Changing a minibinder against a Lachnospiraceae response regulator

The binder covers two neighboring surfaces on its target, a response regulator transcription factor from Lachnospiraceae. One is the edge of a beta sheet, with backbone groups available for hydrogen bonding and hydrophobic side chains alongside. The other is a patch of helices and loops bearing aromatic and polar residues.

Target sequence: YEMCFLKKMGGDADGTIEIVMRSIKESGKVTETVLASFEIKNTEKSESALIFPKLEIHLKEQVVYLNGKPIPMSHNEFFTLLYLAQHPGWVFSKDQIYEAVYHRDGAGVVDNVVCCLIHGLRKKIETEPKRPQYIQTVRGAGYKFIIPEE

Starting binder, 92 residues: DDNAIARNLFLLRKTDGSPASILESILIFARALKKVLEPGEPQTIKLDLLSPNLITAETEMSKKKGKKMYKAVKKEAKKFGYSVAYSSPPLQ

This is the structural model for those sequences.
């Protein structure tokens, strides 16, 4: 008969877990096949900074550095930037951004609030806010974070 | 081309205020793989506990299989109280 089990490989926080199928034939022969492998990372517990060209986002201190200088911004601007920067290239809708930052449905004010957050962020971190390098608009869909070339 | 291998990114967000769990994510993906996986196709899934309520998952498969995987992951994740966002950018 066949059974599946988890096999831990490596360390507790950064290890690999395999789902293994064990087959026992009528002859008594045992074969094992790896069905899936999970590589586990815990960014929450690592050093709490996202580092990009000229831009650093420090999660524990809740501080953003641009070219080594701390950039003041509102709590909501910081978490908007963090939310986008955690997944470079991922498009987030205005509704998704609003819900992530305010932890609730926007109830009809989402567009204005999110547009103001993005405008304020671009003004603070983009060399040319009208030609942004980090925070890109995806027309009809929302916004994404791009890692600029050095 | 839906048959080309691509990155498949899944964002699992716990919606009820409880902490996200790597173990729950493994169960969700294992159950979803069972519905989508063909025999002899092992998959590597990179899981990252990014914040207390957020787990990201990444795997490489065709866009066609990734869309099937998304549907299956969404169904299984709902049982554990996760919402799921999905994206399939080109492999870099």
């Amino acid at each position: 008969y066949e059974m599946c089990f988890l096999k831990k490989m490596g360390g507790d926080a950064d290890g690999t877990i395999e789902i293994v199928m064990r087959s026992i034939k009528e002859s008594g022969k045992v074969t094992e096949t790896v069905l899936a492998s999970f590589e586990i990372k815990n960014t929450e517990k690592s050093e709490s900074a996202l580092i990009f060209p000229k831009l650093e986002i420090h999660l524990k201190e809740q501080v953003v550095y641009l070219n080594g200088k701390p950039i003041p911004m509102s709590h909501n601007e910081f978490f908007t930037l963090l939310y986008l920067a955690q997944h470079p290239g991922w498009v987030f809708s205005k509704d998704q951004i609003y819900e992530a930052v305010y932890h609730r449905d926007g109830a009809g004010v989402v567009d204005n609030v999110v547009c103001c957050l993005i405008h304020g962020l671009r003004k603070k971190i983009e060399t040319e806010p009208k030609r942004p390098q980090y925070i890109q608009t995806v027309r009809g869909a929302g916004y994404k974070f791009i890692i600029p070339e050095e | 081309d839906d048959n080309a291998i691509a990155r498949n990114l899944f964002l699992l967000r716990k919606t009820d205020g409880s902490p996200a769990s790597i173990l729950e994510s493994i169960l969700i993906f294992a159950r979803a793989l069972k519905k989508v996986l063909e025999p002899g196709e092992p998959q590597t899934i990179k899981l990252d506990l990014l914040s207390p309520n957020l787990i990201t998952a990444e795997t490489e498969m065709s866009k066609k299989k990734g869309k099937k995987m998304y549907k299956a992951v969404k169904k299984e994740a709902k049982k554990f109280g996760y919402s799921v966002a999905y994206s399939s950018p080109p492999l870099q």

Nothing here is measured in an assay: the structures and all effects on binding are a model's predictions. Each variant is made from, and compared with, the best design so far, called the parent sequence. Changes always refer to binder residues.

1. What do A30I and T56N do, where A30 in helix 1 grazes target I19 and F38, and T56 in strand 3 grazes target H87? The variant is inferior by the score and is dropped. It has no reliable bound structure, so crowding by the larger isoleucine is only one possible explanation.

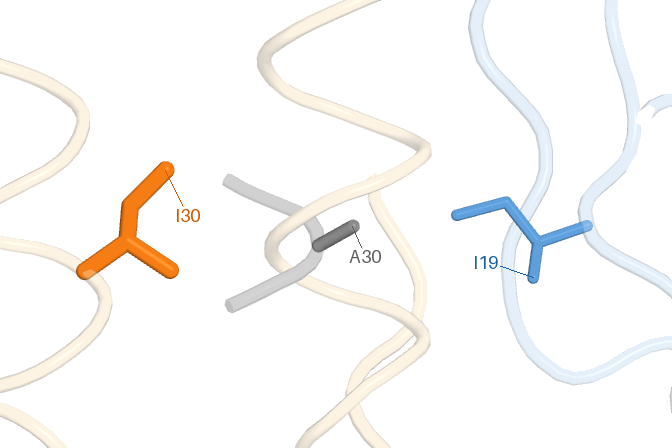
A30I beside target I19, with the old side chain gray, the new one orange and the target blue. Here and below, any dashes link polar atoms that lie close in one sampled model; the discussion ignores those that don't recur across predictions.

2. How does the binder respond to L9M and D48S, given that L9 rests on target W90, while D48 lies against target K41 and hydrogen bonds to T43? Predicted affinity is lower, and the parent sequence stays. The complex cannot be modelled with confidence. Serine may lack the reach and charge that suit aspartate to this site, though methionine could also contribute.

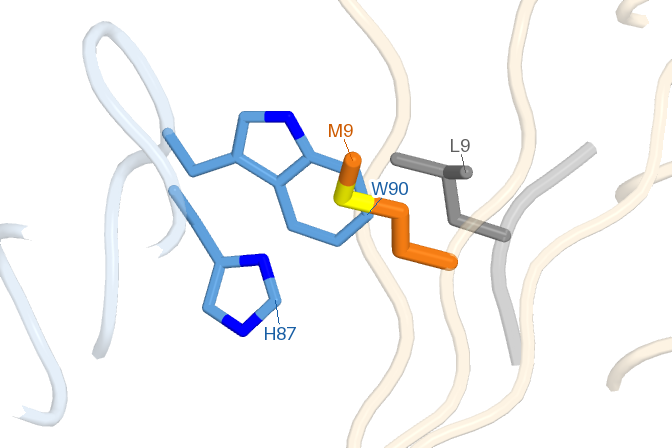
L9M with target H87 and W90.

3. What follows from I45H and L49Y in strand 2? Both original residues pair with the target's backbone, with the side chain of I45 against target F38 and that of L49 against target N42. The pair is predicted to be deleterious and is discarded. No dependable binding arrangement emerges. Polar histidine may be a poor neighbor for target F38, but its effect cannot be separated from that of the bulky tyrosine.

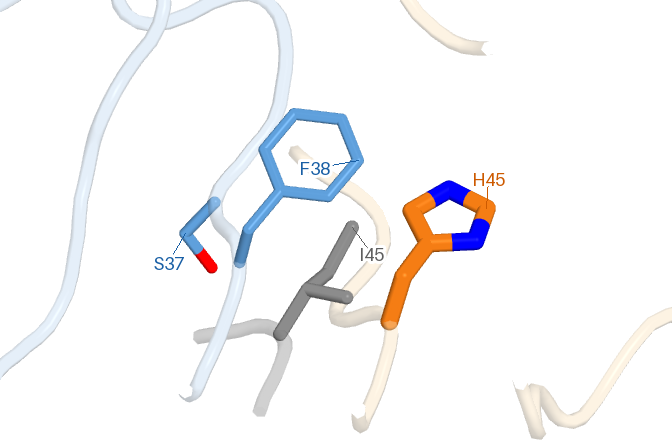
I45H with target S37 and F38.

4. Do F10I and S51Q matter, when F10 has no consistent target contact and S51 only brushes target E44? Together they are predicted to be about neutral, and neither is kept. Binder Q51 hydrogen bonds to target Q86, and binder S87 to the backbone of target V91. These bonds may do little more than replace bonds to water.

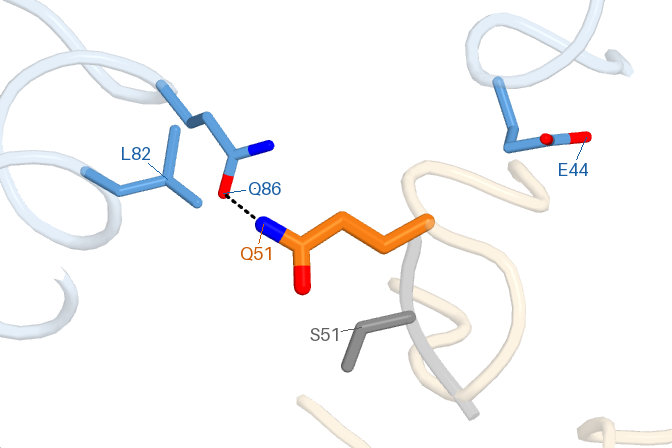
S51Q with target E44, L82 and Q86.

5. What about I26A, at a helix residue that meets target I17 and F38, together with D48Y, at the partner of target K41 and T43? By the score this variant is inferior, so the parent sequence stands. Its placement on the target is uncertain. Alanine offers less hydrophobic surface and tyrosine removes a compact, charged hydrogen bond acceptor, so either could be responsible.

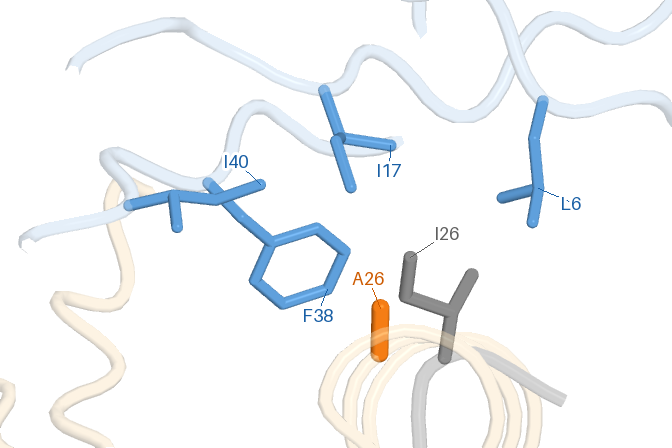
I26A with target L6, I17, F38 and I40.

6. What does L11F do alone, at a strand 1 position in faint contact with target Y83? It is roughly level with the parent sequence by the score and is not adopted. The bound structure is too uncertain to show what the ring touches, which leaves the result unexplained.

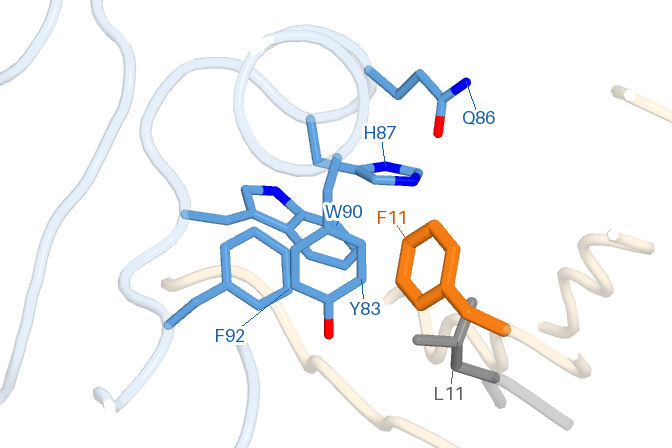
L11F with target Y83, Q86, H87, W90 and F92.

7. And if that leucine beside target Y83 undergoes L11D, along with P89R at a strand 4 position lacking any lasting target contact? Predicted affinity is higher, and this becomes the parent sequence. Binder D11 lies against target Y83 and H87 and hydrogen bonds to both, binder R89 rests on target W90, and binder S87 bonds to the backbone of target V91. A carboxylate suits those two donors, and arginine often pairs well with an aromatic ring, so both changes plausibly help.

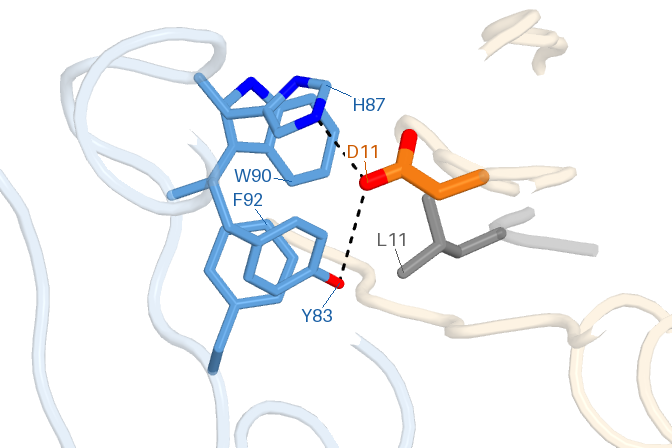
L11D with target Y83, H87, W90 and F92.

8. How does D48S, at the contact with target K41 and T43, fare alongside S83Q, where the serine skims target E99 and H103? The combination is predicted to be deleterious and is set aside. It yields no trustworthy complex. Every variant replacing D48 has now lost ground, which suggests that the aspartate matters, although it is never changed alone.

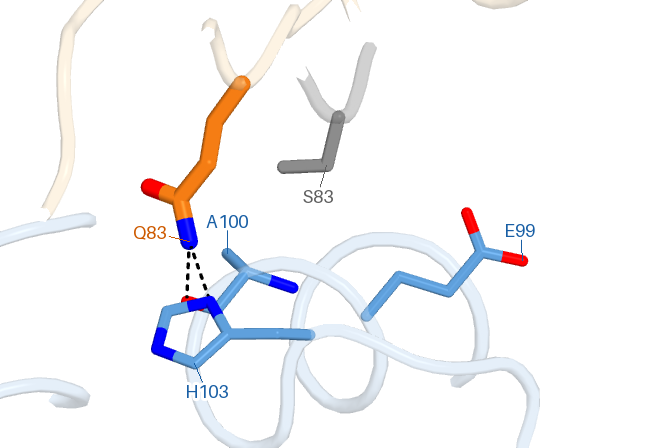
S83Q with target E99, A100 and H103.

9. What is the effect of A85L in strand 4, where alanine only just reaches target Y83 and Q96? The variant is superior by the score and is carried forward. Leucine settles against target Q96, E99 and A100, probably filling space that alanine leaves open. This single change earns the gain even though binder D11, T15 and S87 lose packing against target H87, H103 and F92, respectively.

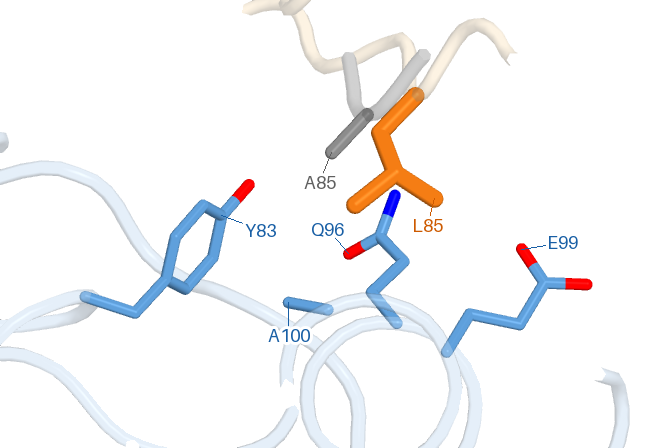
A85L with target Y83, Q96, E99 and A100.

10. What happens with P42H and L49K? Loop residue P42 lightly touches target V34, L35 and A36, while L49 pairs with the target's backbone and leans on target N42 and E44. The changes are predicted to be beneficial, and both are kept. Binder H42 meets target V34, and K49 preserves the backbone bonds and the contact with target N42. Binder L50, L54 and L85 gain contacts with target Q86, Y83 and F92, respectively, though L85 leaves target E99. Lysine may suit these polar surroundings better than leucine, but the loop change could matter as much.

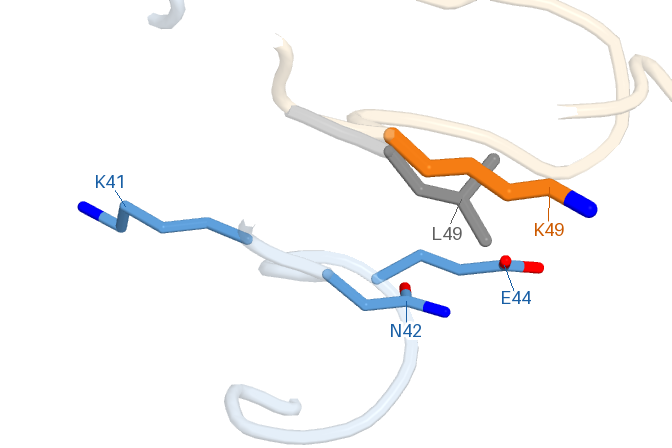
L49K with target K41, N42 and E44.

11. How do N8D, Q43M and L47R act together? Binder N8 grazes target W90, Q43 makes backbone bonds to target L35 and S37, and L47 makes them to target E39 and K41 while covering F38. Predicted affinity is far lower, and the variant is rejected. The binder shifts: M43 and R47 keep only glancing contacts, D8 still grazes target W90, and D11 loses target Y83. New contacts from binder R13 to target Y83 and Q86 do not compensate. A likely cause is that placing a charge beside target F38 disrupts the strand pairing, though L47R is not tested alone.

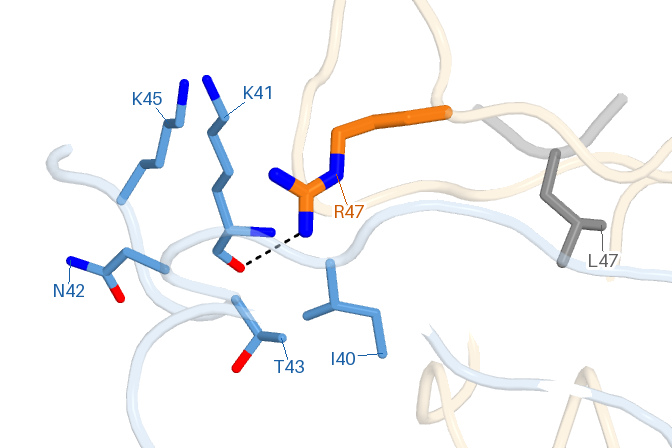
L47R with target I40, K41, N42, T43 and K45.

12. What comes of F29L and T44N, where F29 sits against target F38 and T44 against target E39? The score rates this variant superior, making it the parent sequence. Binder L29 still meets target F38, while N44 only brushes target S37. Leucine may fit the ring more comfortably, but the contacts do not clearly explain the gain.

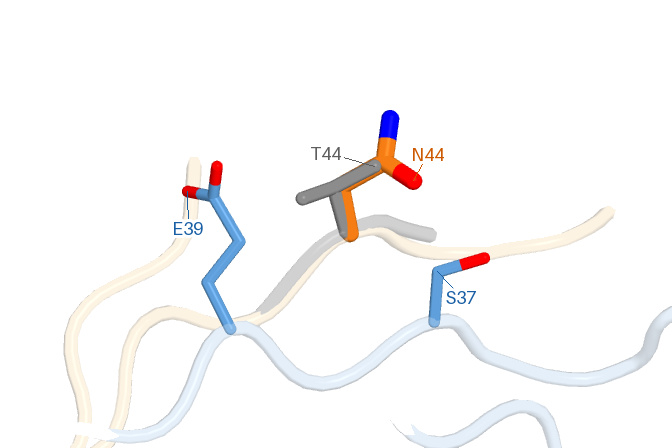
T44N with target S37 and E39.

13. What of H42K, I45V and S87A, with H42 touching target V34 and L35, I45 touching target F38, and S87 touching target W90? The set is predicted to be beneficial and is retained. Binder K42 keeps target V34, V45 keeps target F38 and its backbone bonds, and A87 stays on target W90. With no new partners, the reason is unclear, although valine suits a strand and alanine offers the tryptophan a less polar neighbor.

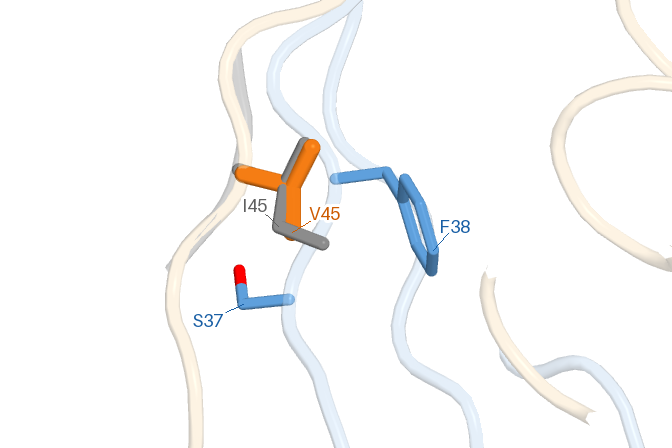
I45V with target S37 and F38.

14. Where do K42R and E58A lead, given that K42 rests on target V34 and E58 on target W90? The variant is far inferior by the score and goes no further. No credible bound structure is found. Since lysine to arginine preserves charge, losing the long side chain beside target W90 is a plausible cause, but an unproven one.

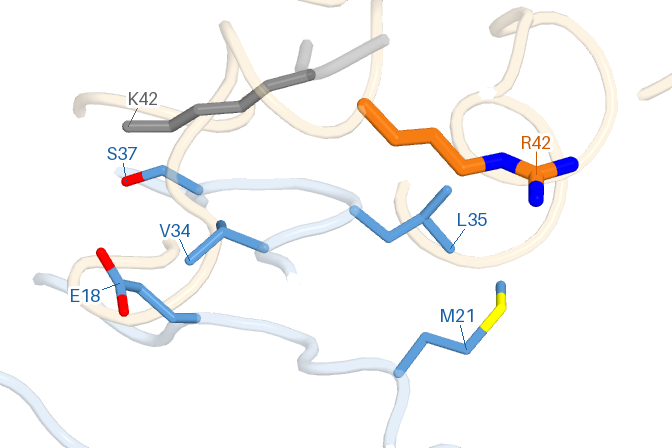
K42R with target E18, M21, V34, L35 and S37.

15. How do R7L and E58Q affect a binder in which both original residues lie against target W90? Predicted affinity is about the same, and the parent sequence stays. Binder L7 maintains that contact, while Q58 hardly reaches the ring. Binder L85 gains target Y83, but L9 loses target F92 and R89 loses its bond to target G89, so gains and losses may cancel.

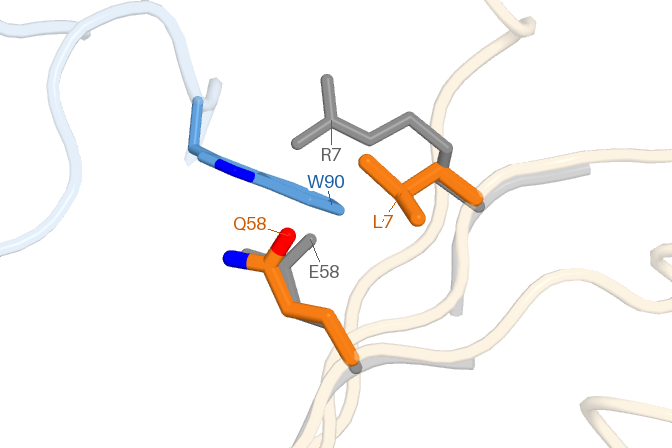
R7L and E58Q with target W90.

The best design is variant 13, which is far superior to the start by the score and has a confidently predicted interface. It carries L11D, F29L, P42K, T44N, I45V, L49K, A85L, S87A and P89R.

Final sequence: DDNAIARNLFDLRKTDGSPASILESILILARALKKVLEPGEKQNVKLDKLSPNLITAETEMSKKKGKKMYKAVKKEAKKFGYSVLYASRPLQ

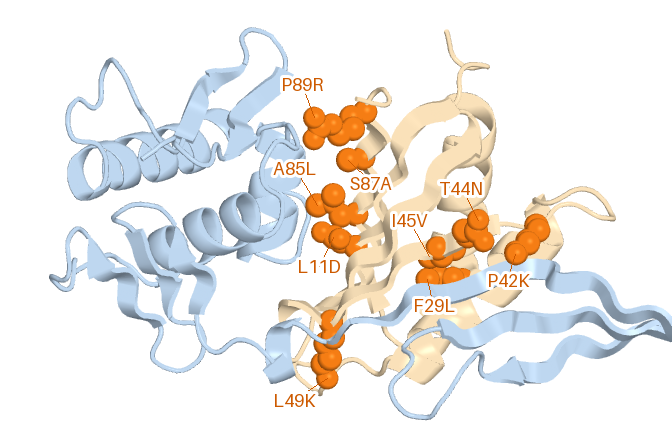
The final complex, with the target pale blue, the binder pale orange and side chains that differ from the start as orange spheres.

The predictions favor a binder that extends the target's sheet, with positions 43, 45, 47 and 49 making backbone hydrogen bonds along target L35 to E44. Nonpolar side chains suit the area around target I19, F38 and I40: valine at binder 45, leucine at 47, and I22, I26, L29 and a small A30 on the helix. The polar end of the strand appears to prefer aspartate at binder 48, bonded to target T43, and accepts lysine at 49.

On the second surface, the predictions favor aspartate at binder 11 for target Y83 and H87, and leucine at 85 against target F92 and Q96, the only gain traced to a single change. Binder R7, L9, E58, A87 and R89 surround target W90. Although the evidence comes from combined changes, the predictions argue against replacing binder D48, trimming positions 26 or 58 to alanine, and putting polar or charged side chains at 45 or 47 beside target F38.